The binder covered a mostly helical patch, edged by loops, on a carrier domain-containing protein from Streptomycetaceae. This surface mixed aromatic and aliphatic side chains with polar and charged ones, and a nanobody (VHH) met it with all three CDR loops.

The target sequence was: MDDQALVLELARELLDRPDLTMDEDFFSAGGDSITAMHLIGRLARQTGLRLRVAQIFANPTLRDLAASVEQVRATAEQASHAS

The starting nanobody was: QVQLQESGGGLVQAGGSLRLSCAASGGTSSLALMAWFRQAPGKAREFAAGIVISDDYTDYEDSVKGRFTISRDNAKNTMYLQMNSLKPEDTAVYYCAAVSRSGGGGLKNPGSYKYWGKGTQVTVSS

A model of the two together, with the target as the first chain:
Amino acid sequence: MDDQALVLELARELLDRPDLTMDEDFFSAGGDSITAMHLIGRLARQTGLRLRVAQIFANPTLRDLAASVEQVRATAEQASHAS
Amino acid sequence: QVQLQESGGGLVQAGGSLRLSCAASGGTSSLALMAWFRQAPGKAREFAAGIVISDDYTDYEDSVKGRFTISRDNAKNTMYLQMNSLKPEDTAVYYCAAVSRSGGGGLKNPGSYKYWGKGTQVTVSS
């Protein structure tokens, strides 16, 4: 499952919004800071990436959040090859 | 329910420094975001600096990066804005903004914030 699909699936589950789309703002869709922290925690566990809670506050749409996760993944892959 | 009180504004010469404080008090036990917004005469209120309380992530409007530093005293629910190398263009009313963990939004979006102070005037003379 790619990062976009994972972000969408977890957000739909956390907010009980099966109709949620990638272009929606997590907070406008019914999220708050507590559910945002849970979303980041579940993403970190399932991806194995070191994610920060700030990523959703800096990137509040699901599409932008997924792009930020993809950036962390790309950076982690570069660091593993360089070492 | 949350009340925000700014202090530390005033008149300063270009190149000078000021430190703003924002003390939070009232009925909320936890804040998620705090930020400083500013409004110059004839302009819309704009983001200056903000902090995500849980992990101390900070961000700044581009024109203040390297000159302004946002910080927080964890024990006092007080946020600070250290403003160095001030320019006449920094002249504005500065507002403290906050939202509790039961709310939230994008850090730079004024719509994310439920609680606002009354503002403190900063005037930078040439």

Residues are numbered sequentially along each chain, not by an antibody scheme. Nothing here was measured: every structure and every effect on binding is a computed prediction.

At the start, binder L33 in CDR1 lay against target F57. In CDR2, V52 rested on target A54 and F57, Y57 on target A54, and D55 paired with target R52. In CDR3, R101 lay against target I34 and M37, while the backbones of R101, G103 and L107 formed hydrogen bonds with the target.

The first design, G104T in CDR3, underperformed the starting nanobody by a wide margin in silico. The glycine had only grazed target F27 and S33, and with threonine no reliable binding arrangement emerged. A branched side chain may have crowded the loop or restricted its backbone.

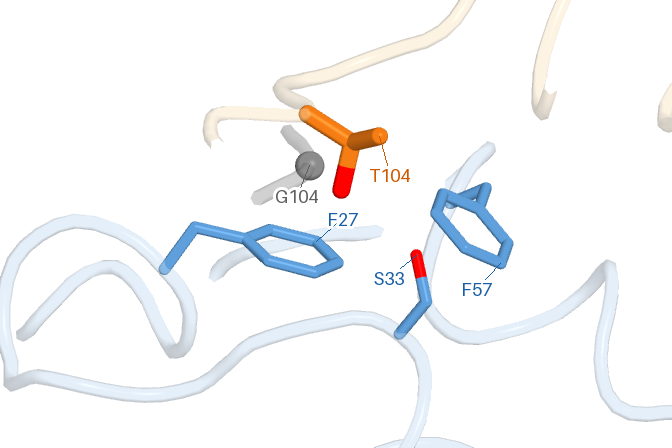
G104T beside target F27, S33 and F57, with the old side chain in gray, the new one in orange and target residues in blue. Each close-up shows one of several predicted models, with close polar atoms joined by dashes; the text goes by what most predictions agree on, which may be fewer bonds.

Next door, G105M was predicted to impair binding severely. G105 had lightly brushed target F27 and F57. Methionine could in principle suit such aromatic neighbors, but the variant could not be placed with confidence.

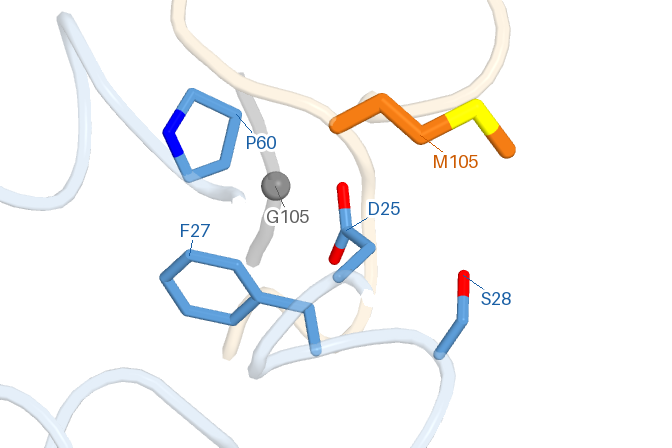
G105M laid onto the earlier pose, with target D25, F27, S28 and P60.

The CDR2 swap D55L also underperformed badly in silico. The aspartate had formed a salt bridge with target R52, a hydrogen bond to it through its own backbone, and another to the backbone of target A54. Leucine offers neither charge nor a side-chain acceptor, which probably explains why no dependable complex was found.

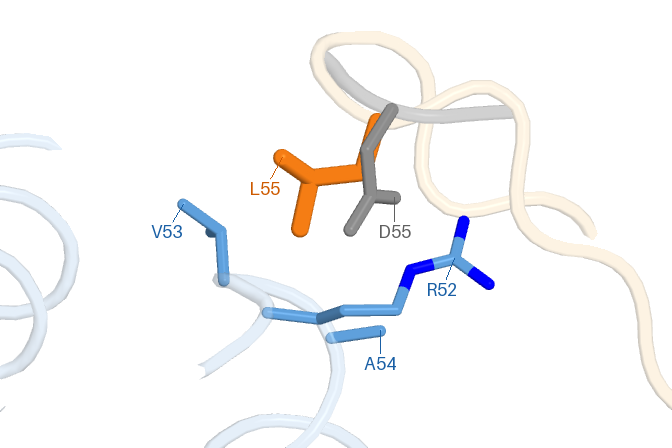
D55L laid onto the earlier pose, with target R52, V53 and A54.

S100A, in CDR3, was predicted to impair binding. Serine and alanine both made only marginal contact with target S33, so the contacts did not explain the loss. The hydroxyl may have helped to shape the loop.

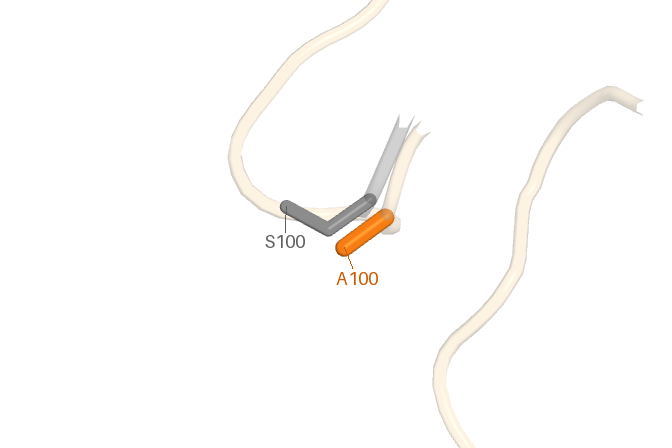
S100A, with no target residue close enough to be drawn.

With G105F, the design fell far behind the start in silico. A ring in place of the glycine near target F27 and F57 might have offered aromatic stacking, yet the binding mode became uncertain, as with methionine.

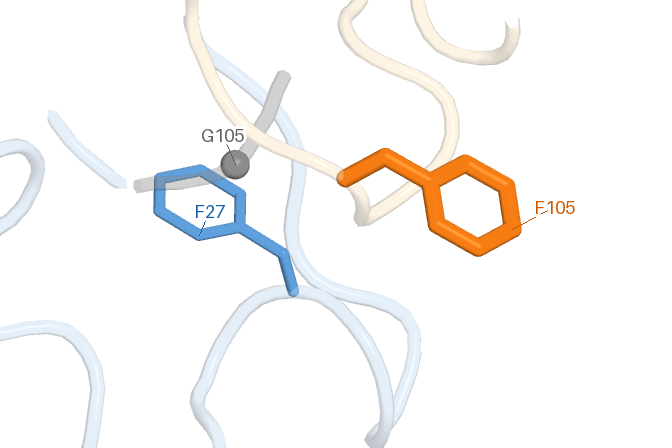
G105F beside target F27.

G104A was predicted to impair binding heavily. Adding just a methyl group to the glycine near target F27 and S33 left no trustworthy pose, suggesting that threonine's branching had not been the whole problem.

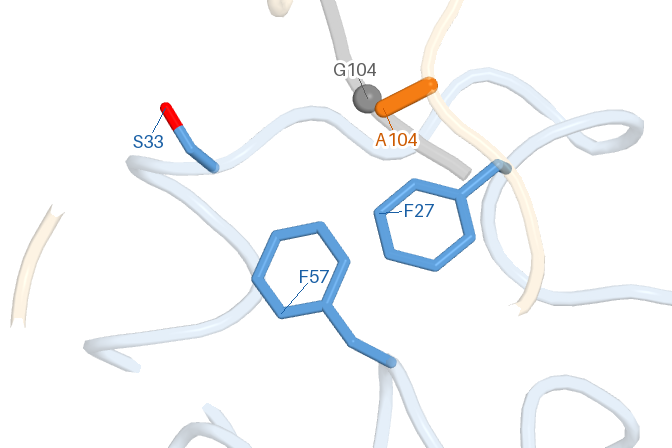
G104A with target F27, S33 and F57.

In CDR1, A32G underperformed greatly in silico. The alanine had only skimmed target S33, too little contact to explain why the model no longer settled on a complex. Glycine may have loosened the loop just before binder L33, which lay against target F57.

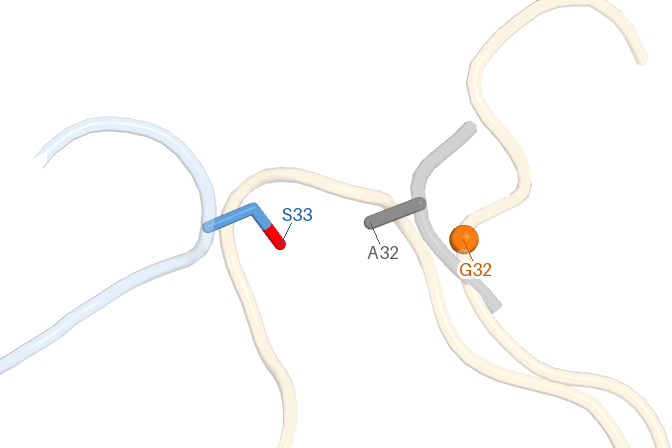
A32G beside target S33.

A large predicted impairment of binding also followed G105I. Like the other hydrophobic replacements for this glycine near target F27 and F57, isoleucine gave no credible placement of the nanobody.

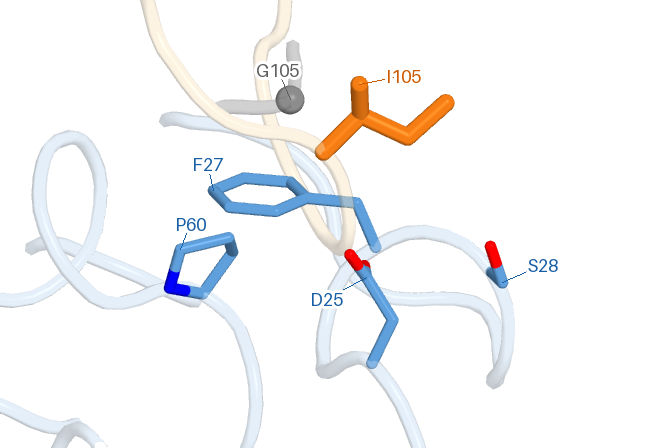
G105I laid onto the earlier pose, with target D25, F27, S28 and P60.

D55N underperformed sharply in silico. Asparagine keeps roughly the shape of aspartate and can still hydrogen-bond, but it cannot form the salt bridge with target R52, and the pose became unreliable. Taken with D55L, this pointed to the negative charge as the important feature.

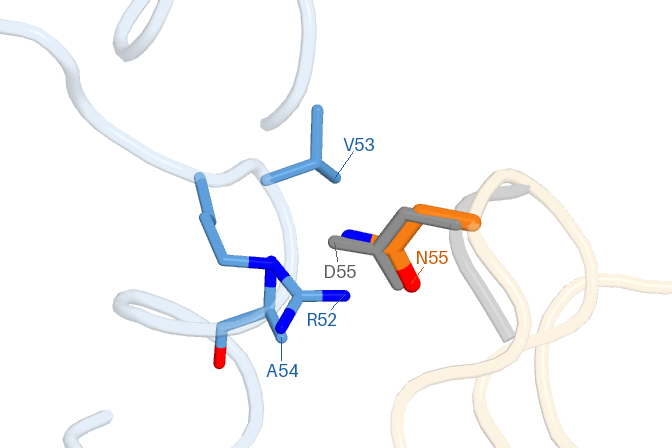
D55N laid onto the earlier pose, with target R52, V53 and A54.

The CDR2 swap S54A was predicted to improve binding. Both residues made only light contact with target M37 and V53, but neighboring binder D55 now nestled against target A54, while binder R101 lost its contact with target M37. A methyl group plausibly suited these nonpolar surroundings better than a hydroxyl. This became the best design so far, and the swap was carried forward.

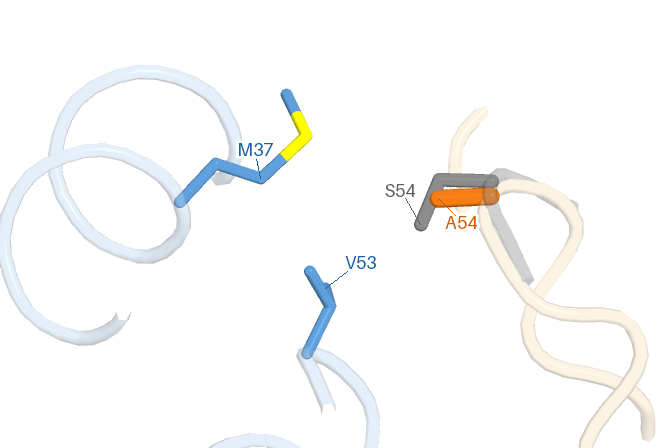
Binder S54A with target M37 and V53.

Added to that design, K108R in CDR3 was predicted to impair binding severely. The lysine had made no lasting contact with the target, and arginine kept its charge, yet no convincing complex resulted. The contacts offered no explanation.

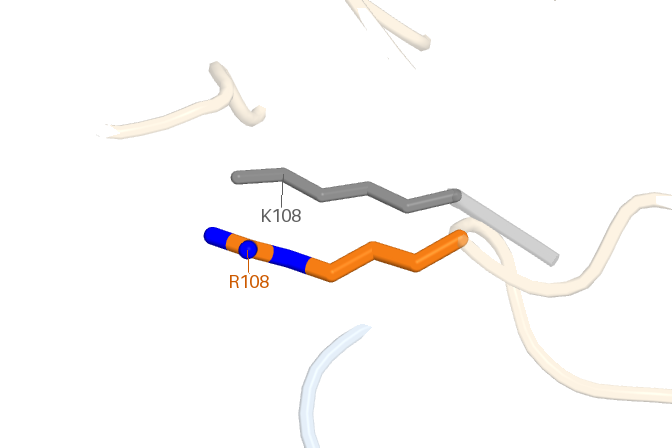
K108R, with no target residue close enough to be drawn.

G105S fell far short of the best design so far in silico. Even a small polar residue near target F27 and F57 left the pose in doubt. Since every replacement had fared alike, the loop probably needed either the space that glycine leaves or the backbone angles it allows.

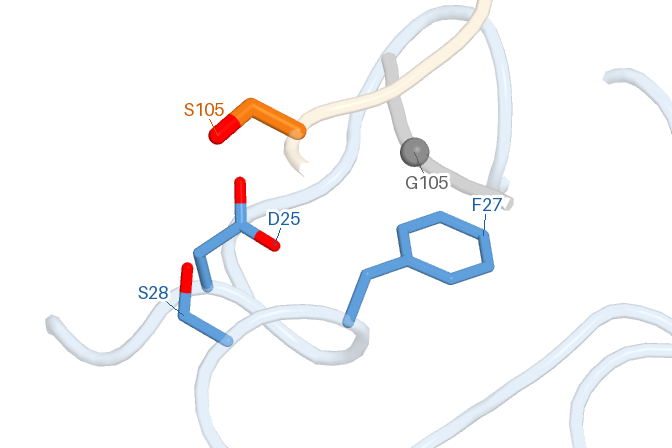
G105S with target D25, F27 and S28.

S100L was predicted to impair binding greatly. Leucine still only grazed target S33, but adjacent binder R101 lost both its backbone hydrogen bond and its packing with target I34. New contacts from binder D55 to target R52 and V53 did not compensate. As with alanine, losing the serine may have disturbed CDR3, here compounded by added bulk.

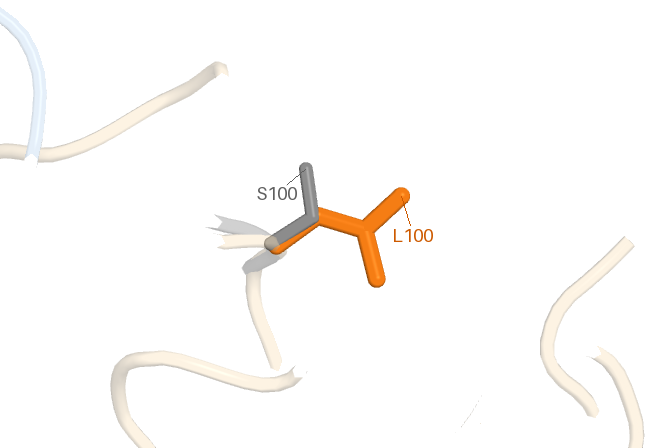
S100L, with no target residue close enough to be drawn.

G104K underperformed by a large margin in silico. The nanobody shifted, and the lysine brushed target G30, D32 and I34 instead of F27 and S33. Binder V52 came away from target A54, and binder R101 lost its backbone bond and packing with target I34. The lysine formed no salt bridge with D32, and the original arrangement apparently could not accommodate it.

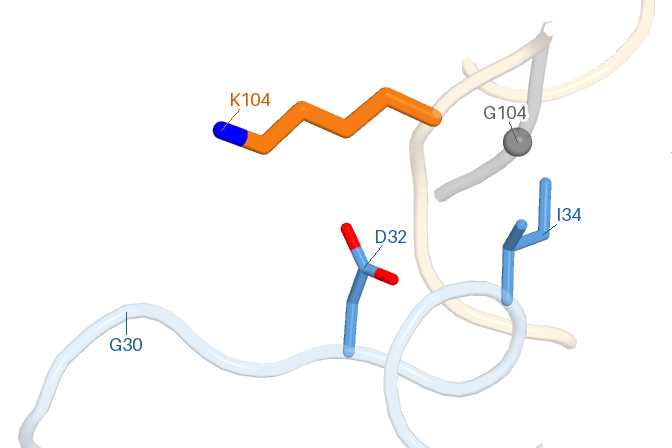
G104K with target G30, D32 and I34, the old binder laid onto the new pose.

R101L, in CDR3, outperformed the best design so far in silico. Leucine kept the backbone hydrogen bond with target S33 and the packing against target I34, although the backbone bond with I34 was lost. A compact hydrophobic side chain probably matched that isoleucine better than a long, charged one. The swap was carried forward alongside S54A.

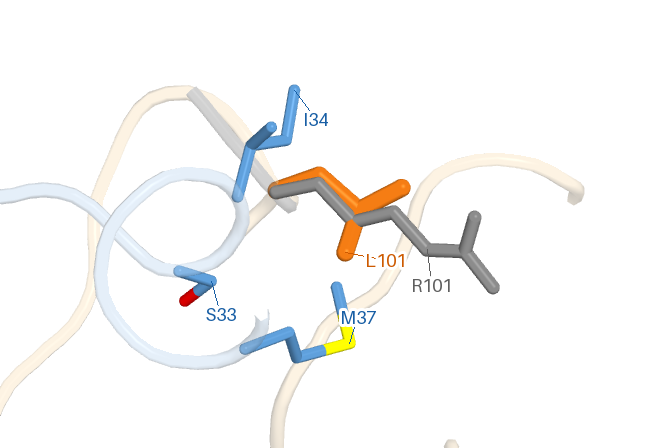
R101L with target S33, I34 and M37.

On this new background, G104A was again predicted to impair binding strongly. This time a pose was retained: alanine brushed target F27 and S33 as glycine had, and binder L101 even gained a hydrogen bond from its backbone to target S33. The contacts did not account for the loss, which may have reflected strain in the loop.

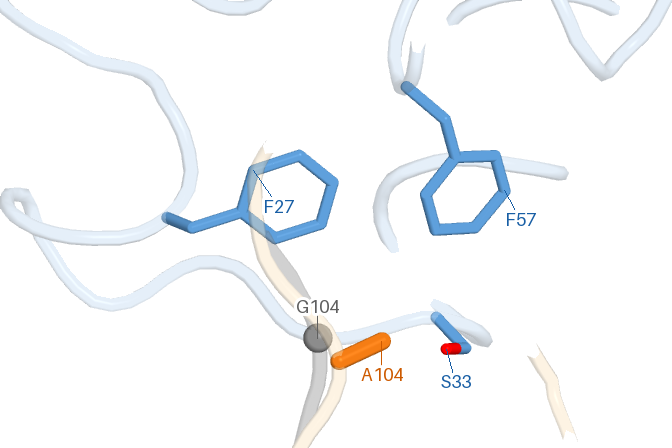
G104A in the S54A/R101L design, with target F27, S33 and F57.

The CDR2 swap V52T underperformed in silico. Threonine, close to valine in shape, still lay against target A54 and F57, but binder D55 lost its packing with target A54. A hydroxyl was probably a poorer partner than a methyl group for this nonpolar spot.

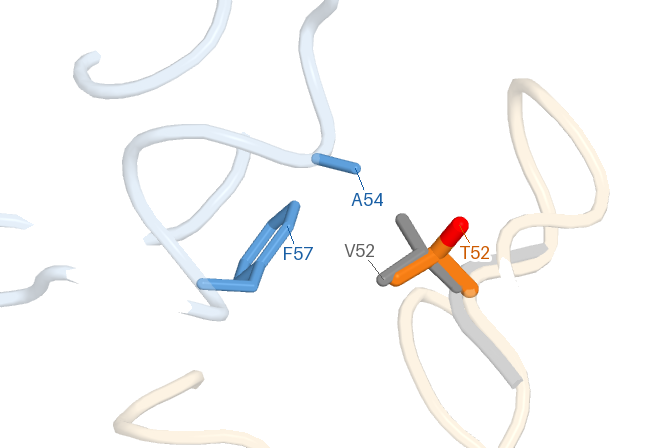
V52T with target A54 and F57.

G104T, repeated on the S54A/R101L background, was predicted to impair binding severely. The glycine's light contact with target F27 and S33 once more gave way to an uncertain pose, so the swaps carried forward had not made threonine tolerable.

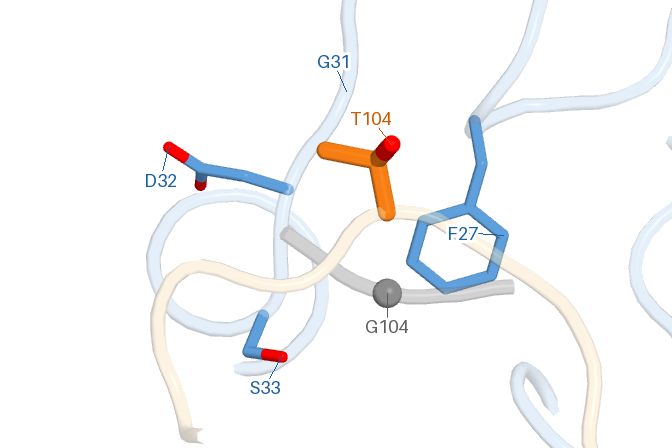
G104T with target F27, G31, D32 and S33.

In CDR2, Y57R underperformed the best design so far greatly in silico. By then the tyrosine lay across target R52, A54 and A58, and with arginine no reliable complex was obtained. The swap removed a broad aromatic face and probably brought a repelling positive charge close to target R52.

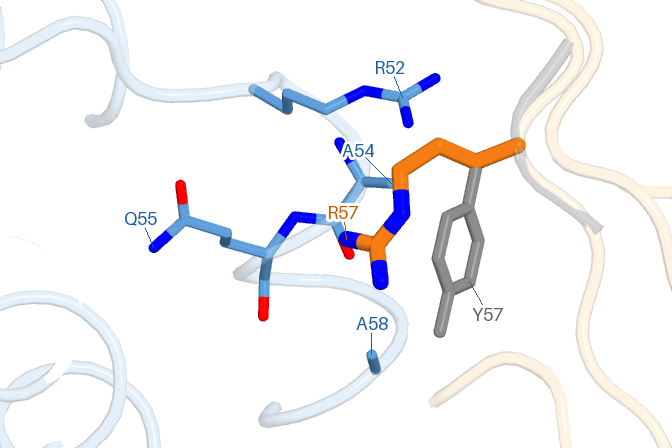
Y57R laid onto the earlier pose, with target R52, A54, Q55 and A58.

The best design overall was S54A/R101L, which far outperformed the starting nanobody in silico and had a confidently predicted interface.

Its sequence was: QVQLQESGGGLVQAGGSLRLSCAASGGTSSLALMAWFRQAPGKAREFAAGIVIADDYTDYEDSVKGRFTISRDNAKNTMYLQMNSLKPEDTAVYYCAAVSLSGGGGLKNPGSYKYWGKGTQVTVSS

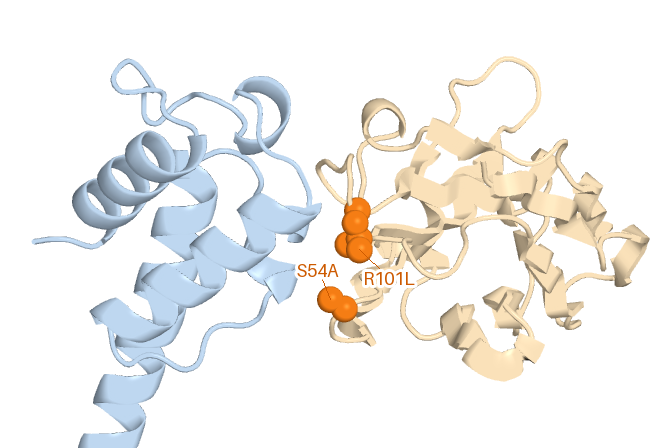
The final complex, with the target in pale blue, the binder in pale orange and the side chains that differ from the start as orange spheres.

For this target, the predictions favored a negative charge opposite R52, supplied by binder D55, which also hydrogen-bonded to the backbone of target V53 and A54. Around it they favored nonpolar and aromatic surfaces: binder L33 and V52 against target F57, binder Y57 across target R52, A54 and A58, and alanine at binder position 54 near target M37 and V53. Leucine at binder position 101 was preferred to arginine against target I34.

CDR3 otherwise held on through its backbone, with L101 and G103 bonding to target S33 and L107 to target F57. The predictions favored keeping binder G104 and G105 as glycines and retaining A32, S100 and K108, although these touched the target little or not at all. They argued against adding side chains at the two glycines, neutralizing binder D55, making binder V52 polar, or replacing binder Y57 with a positive charge near target R52.